# Greasy Centre, Charged Rim: A Minibinder for a BLUF Domain

## The chemical problem

The target is a BLUF domain-containing protein from Pleomorphomonadaceae; BLUF domains are flavin-binding sensors of blue light. Its site mixes two kinds of surface. Leu17, Leu20 and Leu24 on one helix, with Trp90, Met92, Leu95 and Leu96 on nearby loops, offer a greasy patch that should reward buried nonpolar side chains. Around it lie charges of both signs: Asp15, Lys18, Lys21, Lys44, Asp100, Glu135 and Arg139. A binder has to cover the grease without stranding those charges.

Everything below, structures and outcomes alike, was computed by a structure prediction model; no binding was ever measured.

Target sequence: MHQLIYFSRNTMSGDMLKGLKEILSVSQRNNQRDGVTGSLIFDKVWFLQILEGDIEAIQATYKRIEQDPRHCEATVITLRPLIQRQFPDWGMGGLLRSPDVQEIFLSHGIGGEMDPRKLHAATVGDLALDLKAFEQRKRSDTRKAS

Starting binder, 72 residues: SDRLRLSMSFNFKTGDLLVTFYKSNDDDGPIEAEFIYDLNTDDIDYDPDEFGVSDPEELLKEFEKAFEEAFQ

Predicted structure:
Amino acid sequence: MHQLIYFSRNTMSGDMLKGLKEILSVSQRNNQRDGVTGSLIFDKVWFLQILEGDIEAIQATYKRIEQDPRHCEATVITLRPLIQRQFPDWGMGGLLRSPDVQEIFLSHGIGGEMDPRKLHAATVGDLALDLKAFEQRKRSDTRKAS
Amino acid sequence: SDRLRLSMSFNFKTGDLLVTFYKSNDDDGPIEAEFIYDLNTDDIDYDPDEFGVSDPEELLKEFEKAFEEAFQ
């Protein structure tokens, strides 16, 4: 099992929500089929993505992603062996930072716009795990009436 | 001033999207709202008594508007 961390420049134009919905829907179907999981951090400028699975499945997924016109300049940060998945339930976060989400970015030294070209693989992994933990706590609390 | 802040998370196992959005408080915009939207079925799980919106399609349109405004 391997983990791939990469970034790309967001080139979506016009209906950005439709594009994001299509990415998430396709990723969910392909992940269930191919055993690929991970996380996506998304903002105005950058996609930052973590893929986990068998190396052949990750490479096939990355090649399809490279051909997607909704982004460009795809660049691998790291590809490493992994014993146990860190993101078994694929997550997404980091879009338009709420005050709580901004505190998480600040804790990793990211005060302004994220520039993944300047981030180490460990920073990206830890940021994604912190965002996942925050969003899991928020889901526990979201039904405030319960 | 009327900037909308948006936070989202996606659950791969269930295919649902948790959406939270915040807006500067005024009398004609959405205040804090949280709902669960299933991207594969378009089902929305929200409390209409909390949000003052009884039609899930109106809630989805409000979400789409907030998302697009966030990107300008």

The starting binder laid a sheet and one helix over the site. Its Phe10 and Phe12 reached Leu24, Gln28 and Trp90 of the target, while Phe63, Phe67 and Phe71, on the helix, covered Met16, Leu17 and Leu20. Each design below was built on the template, meaning the best design so far.

## First strand and helix

The first design carried Ser7Gly/Leu60Tyr, one edit in strand 1 and one in the helix. With this pair, the binder was predicted to hold the target more firmly, and both edits entered the template. Leu60 had made no steady contact, whereas Tyr60 hydrogen-bonded to the target's Lys21. A polar aromatic probably suits a spot beside a lysine better than plain leucine. Gly7 touched the target as lightly as Ser7 had.

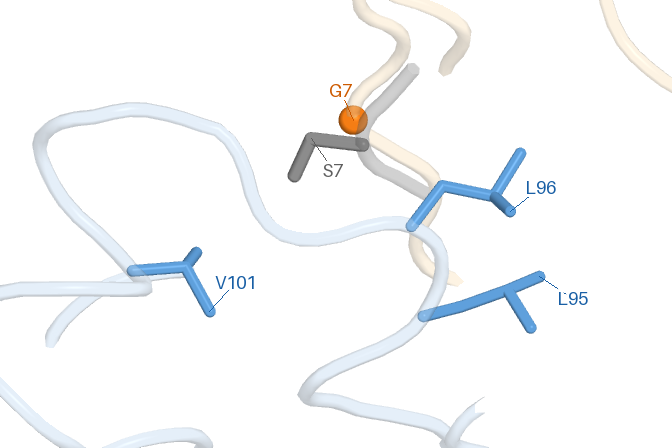
Ser7Gly in strand 1, with the old side chain in gray, the new residue in orange and the target's Leu95, Leu96 and Val101 in blue. Each close-up shows one of several predicted models, with close polar atoms joined by dashes; the text follows the consensus of the predictions, so the two can differ.

Next came Arg5His/Glu34Pro/Phe63Tyr/Glu68Asp. In this variant, the binder's hold on the target was predicted to be far weaker, and the template stayed as it was. The model settled on no trustworthy placement. In the template, Glu34 formed a salt bridge with the target's Lys138, and proline can't replace that charge; Phe63 covered Leu17, Arg5 lay on Pro99, and Glu68 sat near the like-charged Asp15. The four edits can't be separated.

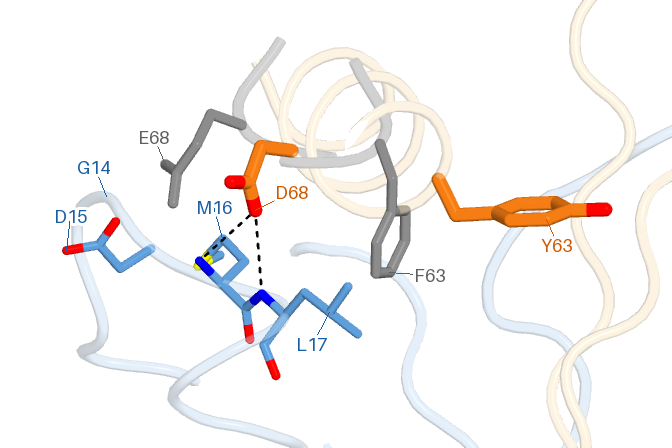
Glu68Asp and Phe63Tyr on the helix, near the target's Gly14, Asp15, Met16 and Leu17.

The third design joined Phe12Leu, Leu18Ile, Glu64Met and Ala70Asp. Its grip on the target was predicted to be looser than before, so none was kept. Phe12, in the loop after strand 1, had packed against Gln28, Asn31, Gln32 and Trp90. Leucine has no aromatic ring to lay there, and Asp70 put a charge where alanine had met Leu96. Either could have contributed, but the new pose was too uncertain to show which.

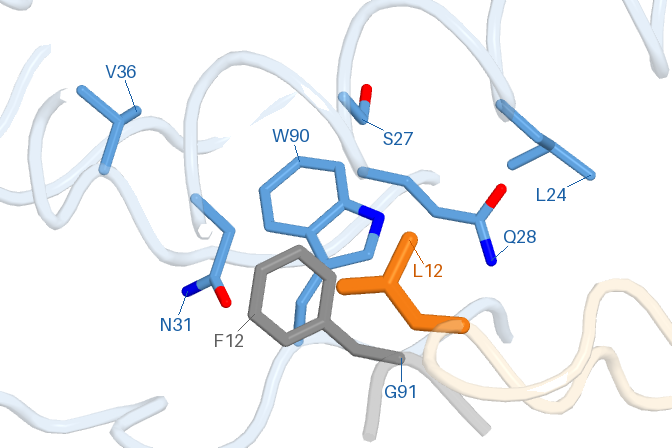
Phe12Leu, among the target's Leu24, Ser27, Gln28, Asn31, Val36, Trp90 and Gly91.

## Strand edges and the loop at position 39

For the Leu6Lys/Leu18Gln/Glu32Ala/Asp42Asn variant, we'd expect binding to be far weaker than the template's, and the template was left alone. Leu6 had packed on Leu96 and Leu18 on Arg139; both became polar, which probably cost nonpolar cover. Asp42 had only grazed Lys21, and Glu32 had no steady partner. No reliable pose emerged.

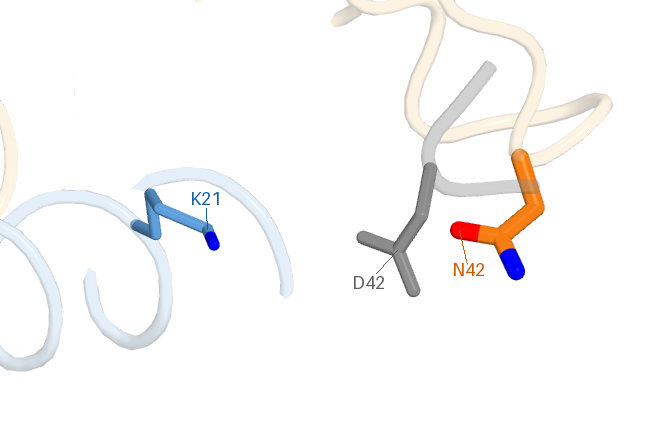
Asp42Asn in strand 4, near the target's Lys21, with the variant laid onto the earlier design's pose.

The following design combined Leu18Lys, Leu39Phe, Phe63Leu and Ala70Val. With these edits, the binder was predicted to hold the target much less firmly, and they were dropped. Lys18 would bring a positive charge towards Arg139, a likely clash of like charges. Leu39, in a loop, had covered Lys21 and Leu24, and Phe63 had covered Leu17; how their replacements sat was left unresolved.

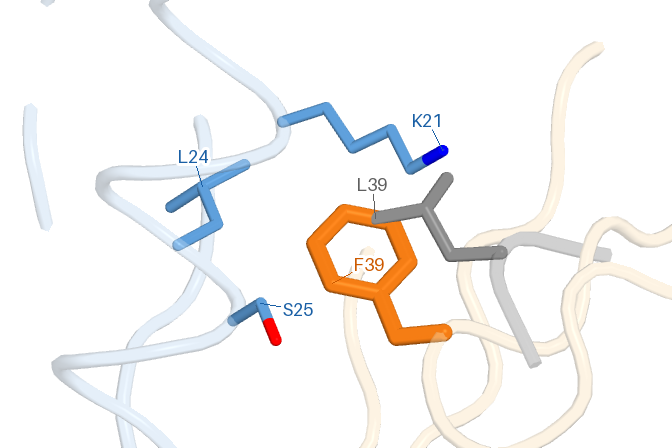
Leu39Phe, beside the target's Lys21, Leu24 and Ser25.

## The helix face

Glu64Pro/Phe67Tyr changed two helix positions. In this variant, the binder's hold on the target was predicted to be far weaker, and the template carried on unchanged. Phe67 had been central, touching Met16, Leu17, Leu20 and Leu96. Proline disfavors the middle of a helix, so Glu64Pro may have disturbed the very element that presents Phe67. The model offered no dependable pose to check this.

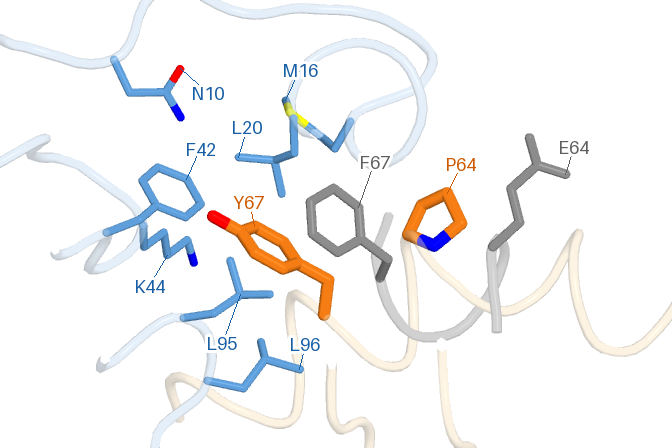
Phe67Tyr and Glu64Pro, near the target's Asn10, Met16, Leu20, Phe42, Lys44, Leu95 and Leu96.

Position 67 changed again in Arg3Phe/Tyr22Ala/Leu39Phe/Phe67Gln. This variant's grip on the target was predicted to be much looser than before, and nothing was carried forward. Gln67 put a polar side chain against the leucines, and Ala22 gave up the ring that had rested on Ser98 and Pro99. Losing that nonpolar cover is a plausible cause, though Arg3 and Leu39 changed too and the placement was unclear.

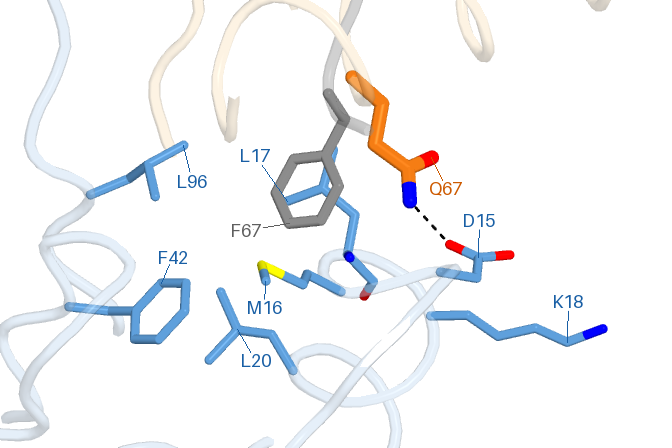
Phe67Gln, facing the target's Asp15, Met16, Leu17, Lys18, Leu20, Phe42 and Leu96.

## Aromatics and their neighbors

For the Phe10Leu/Leu17Ile variant, we'd expect binding to be weaker than the template's, and the template stood. Here the pose was clear. Phe10, in strand 1, had packed on Leu24, Gln28 and Met92; Leu10 kept Met92, gained Leu20 and lost the other two. The smaller side chain probably covered less surface. At position 17, in strand 2, contacts were faint before and after.

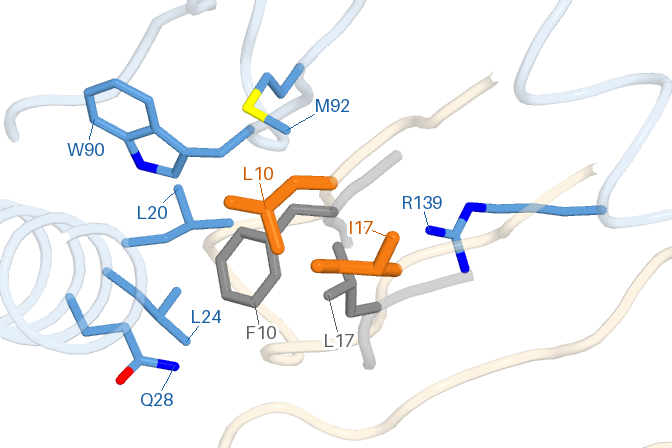
Phe10Leu and Leu17Ile, near the target's Leu20, Leu24, Gln28, Trp90, Met92 and Arg139.

Leu39Tyr/Phe71Gln came next. With this pair, the binder was predicted to hold the target far less firmly, so the template was kept. Phe71, near the end of the helix, had packed on Met16, Phe42, Lys44 and Leu96, and glutamine is a poor stand-in for a ring on that mostly nonpolar surface. Tyr39 changed the loop at the same time, and neither side chain could be placed with confidence.

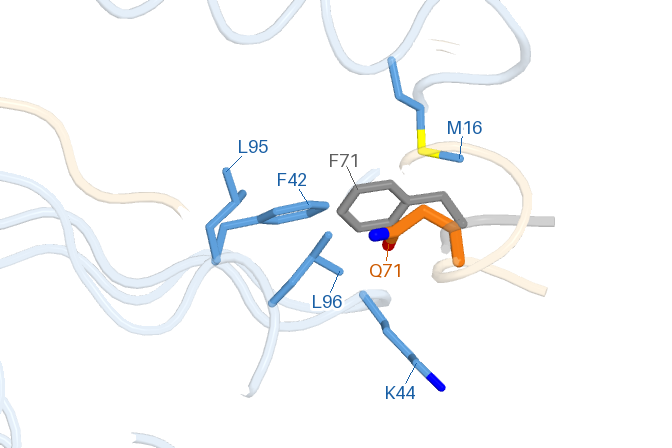
Phe71Gln, near the target's Met16, Phe42, Lys44, Leu95 and Leu96.

The next design held Arg5Met, Ser9Ile, Asn40His and Phe67Tyr. In this variant, the binder's hold on the target was predicted to be weaker, and all four were set aside. Tyr67 kept every contact Phe67 had made, and His40 hydrogen-bonded to Gln28. Ser9, however, had hydrogen-bonded through its side chain to Glu135 and Arg139. Ile9 can't do that, although its backbone still bonded to Arg139, and this loss may explain the drop.

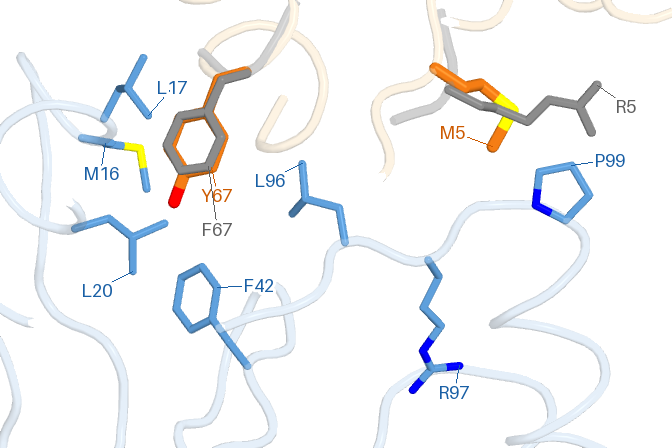
Phe67Tyr and Arg5Met, with the target's Met16, Leu17, Leu20, Phe42, Leu96, Arg97 and Pro99.

Lys13Phe/Asp42Leu altered two charged positions. This variant's grip on the target was predicted to be much looser than before, and the template didn't change. Lys13 had formed a salt bridge with Asp89, which phenylalanine can't make, so that aspartate probably lost its partner. Asp42 had only brushed Lys21. The new pose was not well defined.

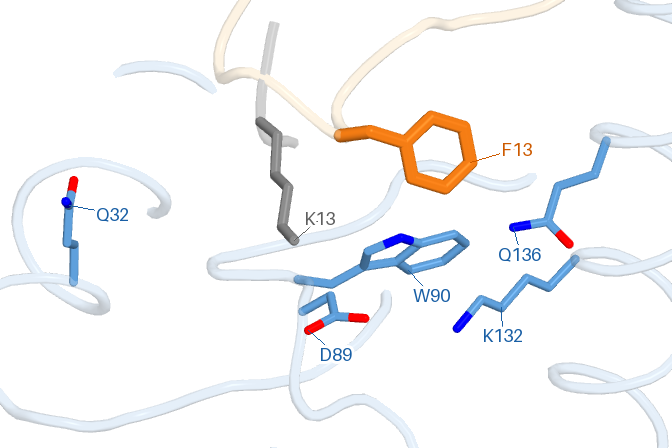
Lys13Phe, near the target's Gln32, Asp89, Trp90, Lys132 and Gln136.

## Side-chain size along the first strand

For the Leu6Phe/Asn11Tyr/Glu68Ser/Ala70Leu variant, we'd expect binding to be weaker than the template's, and none of it was adopted. Phe6 and Leu70 still packed on Leu96, and Tyr11 gained Arg139. Meanwhile Ser9 lost both its side-chain and backbone hydrogen bonds to Arg139. The bulkier neighbors may have cost more in polar contacts than they added in cover.

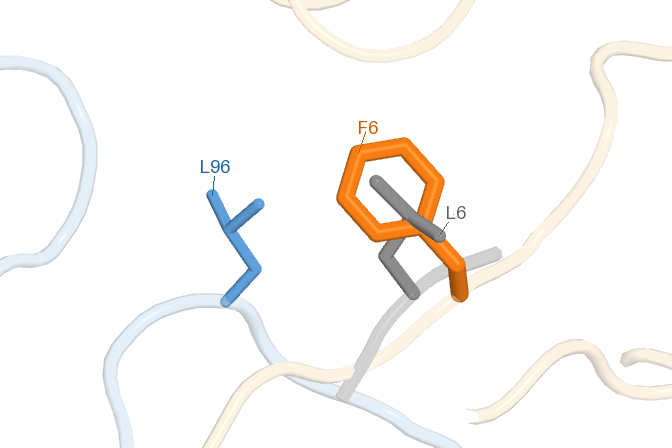
Leu6Phe in strand 1, against the target's Leu96.

The next design made Leu6Val, Met8Ala, Leu39Val and Glu64Asp together. With these edits, the binder was predicted to hold the target far more firmly, and all four joined the template. The whole pose shifted. Asp64's side chain now hydrogen-bonded to the backbone of Asp15 and Met16, despite the like charge of Asp15 nearby. Val39 packed on Lys21 and Ser25, Ala8 on Leu96, and Tyr22 gained a hydrogen bond to Asp100. Smaller side chains may have allowed a closer fit, but no single edit can claim the gain.

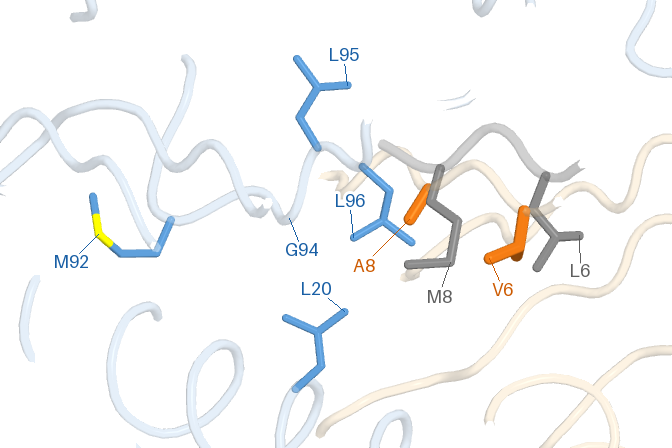
Met8Ala and Leu6Val, near the target's Leu20, Met92, Gly94, Leu95 and Leu96.

## The leading loop and Tyr60

Arg3Lys/Leu4Ile/Ser9Gly/Tyr60Phe was built on that new template. In this variant, the binder's hold on the target was predicted to be far weaker, and the template remained. Lys3 and Ile4 had no steady contacts, where Arg3 had met Gln102 and Leu4 had packed on Lys44 and Leu96 and paired backbones with Arg97. Gly9, lacking a side chain, lost the hydrogen bonds to Glu135 and Arg139. Phe60 kept Leu17 but not Lys18.

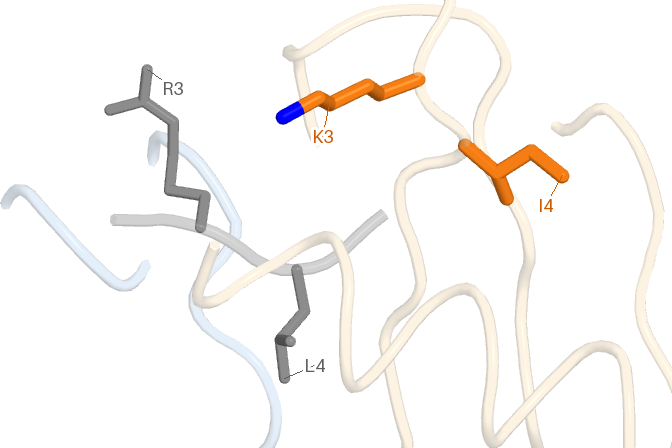
Leu4Ile and Arg3Lys in the leading loop, with the old binder laid onto the new pose and no target residue close enough to be drawn.

Phe10Trp/Tyr60Met followed. This variant's grip on the target was predicted to be much looser than before, so neither edit was kept. Trp10 held Leu24 and reached Leu95 but lost Gln28 and Met92, while Met60 left Leu17 and Lys18. Glu34 regained its salt bridge with Lys138, evidently without making up the difference. The larger ring may simply have been too big for the space.

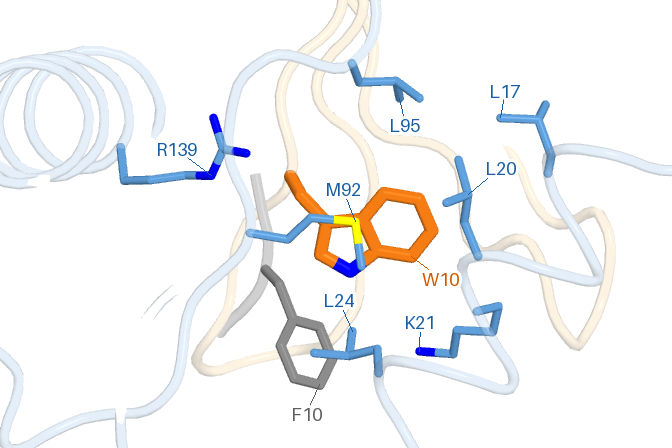
Phe10Trp, near the target's Leu17, Leu20, Lys21, Leu24, Met92, Leu95 and Arg139.

## Revisiting strand 1 and the Asp100 corner

For the Val6Leu/Ile36Val variant, we'd expect binding to be weaker than the template's, and the template was retained. Leu6 packed on Leu96 more fully than Val6 had, but Ala8 lost its own packing there, and Arg3 lost Gln102. The bigger side chain may have crowded its neighbor. Position 36 had little contact either way.

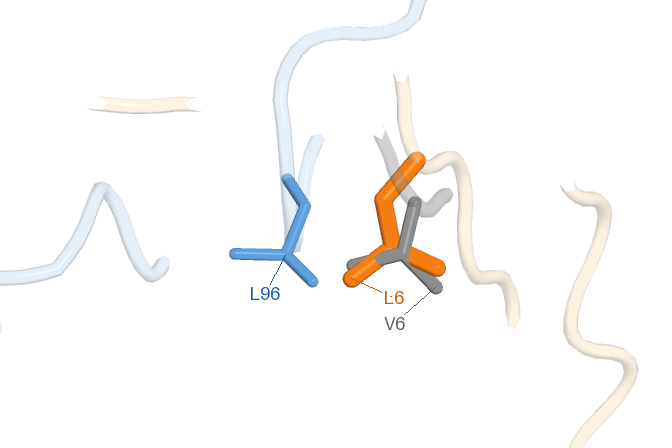
Val6Leu in strand 1, against the target's Leu96.

The last design combined Tyr22Phe, Asp42Gly, Val53Thr and Phe71Tyr. With these edits, the binder was predicted to hold the target more firmly, and all four were kept. Phe22 lost the hydrogen bond to Asp100 but packed on Ser98, Pro99 and Asp100. Tyr71's side chain hydrogen-bonded to the backbone of Asp43 while staying on Lys44. Gly42 gave up a salt bridge with Lys21, and position 53 had no steady contact before or after, so the contacts don't show which edits mattered.

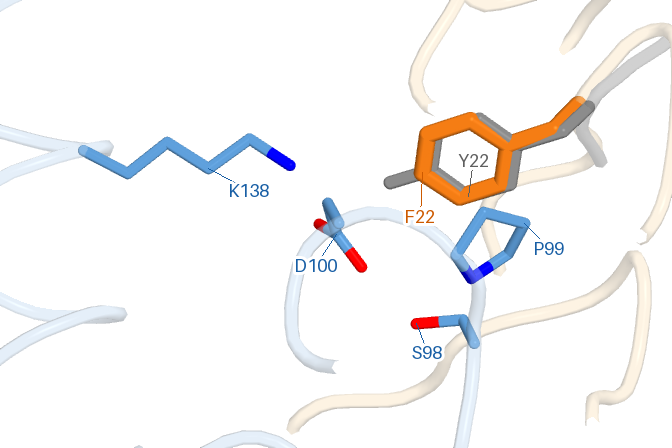
Tyr22Phe, near the target's Ser98, Pro99, Asp100 and Lys138.

That design was the overall best, predicted to bind far more strongly than the starting binder.

Final binder: SDRLRVGASFNFKTGDLLVTFFKSNDDDGPIEAEFIYDVNTGDIDYDPDEFGTSDPEELYKEFDKAFEEAYQ

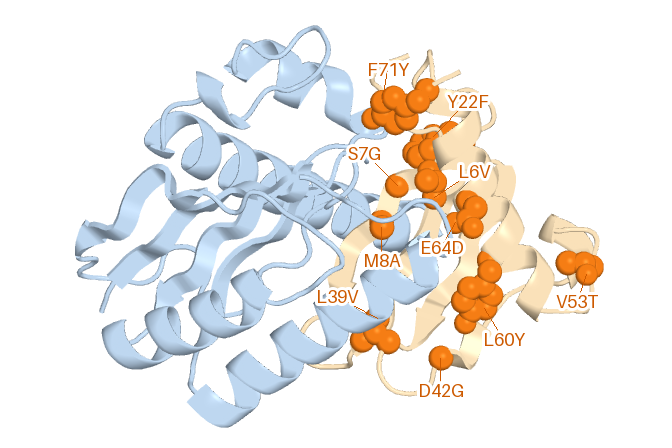
The whole final complex, with the target in pale blue, the binder in pale orange and the side chains that differ from the start as orange spheres.

## What this target wants from a binder

Every design changed at least two residues, so these lessons are what the predictions favor, not proof about single positions.

The greasy patch favors aromatic rings from the binder. Phe63 and Phe67 cover Met16, Leu17, Leu20 and Leu96, and Phe10 and Phe12 reach Leu24 and Trp90. Leucine at 10 or 12, tryptophan at 10 and glutamine at 67 all appeared in weaker designs. Tyrosine at 67 did too, yet it kept its contacts in one of them, so its own effect is open. Position 71 accepted tyrosine, and Tyr60 suits the edge formed by Leu17 and Lys18.

Near Leu96 and Lys21, modest size looks best: Val6, Ala8 and Val39 arrived together with the largest gain, while larger side chains at 6 and aromatics at 39 came with losses.

On the rim, small polar groups do well when they find partners. Ser9 serves Glu135 and Arg139, and both of its replacements came with weaker predictions. Asp64 reaches the backbone of Asp15 and Met16. Not every polar contact is essential, since the best design gave up those from Tyr22 to Asp100 and from Asp42 to Lys21. What to avoid is polar side chains facing the leucines, proline within the helix, and extra bulk that pushes neighboring contacts out of place.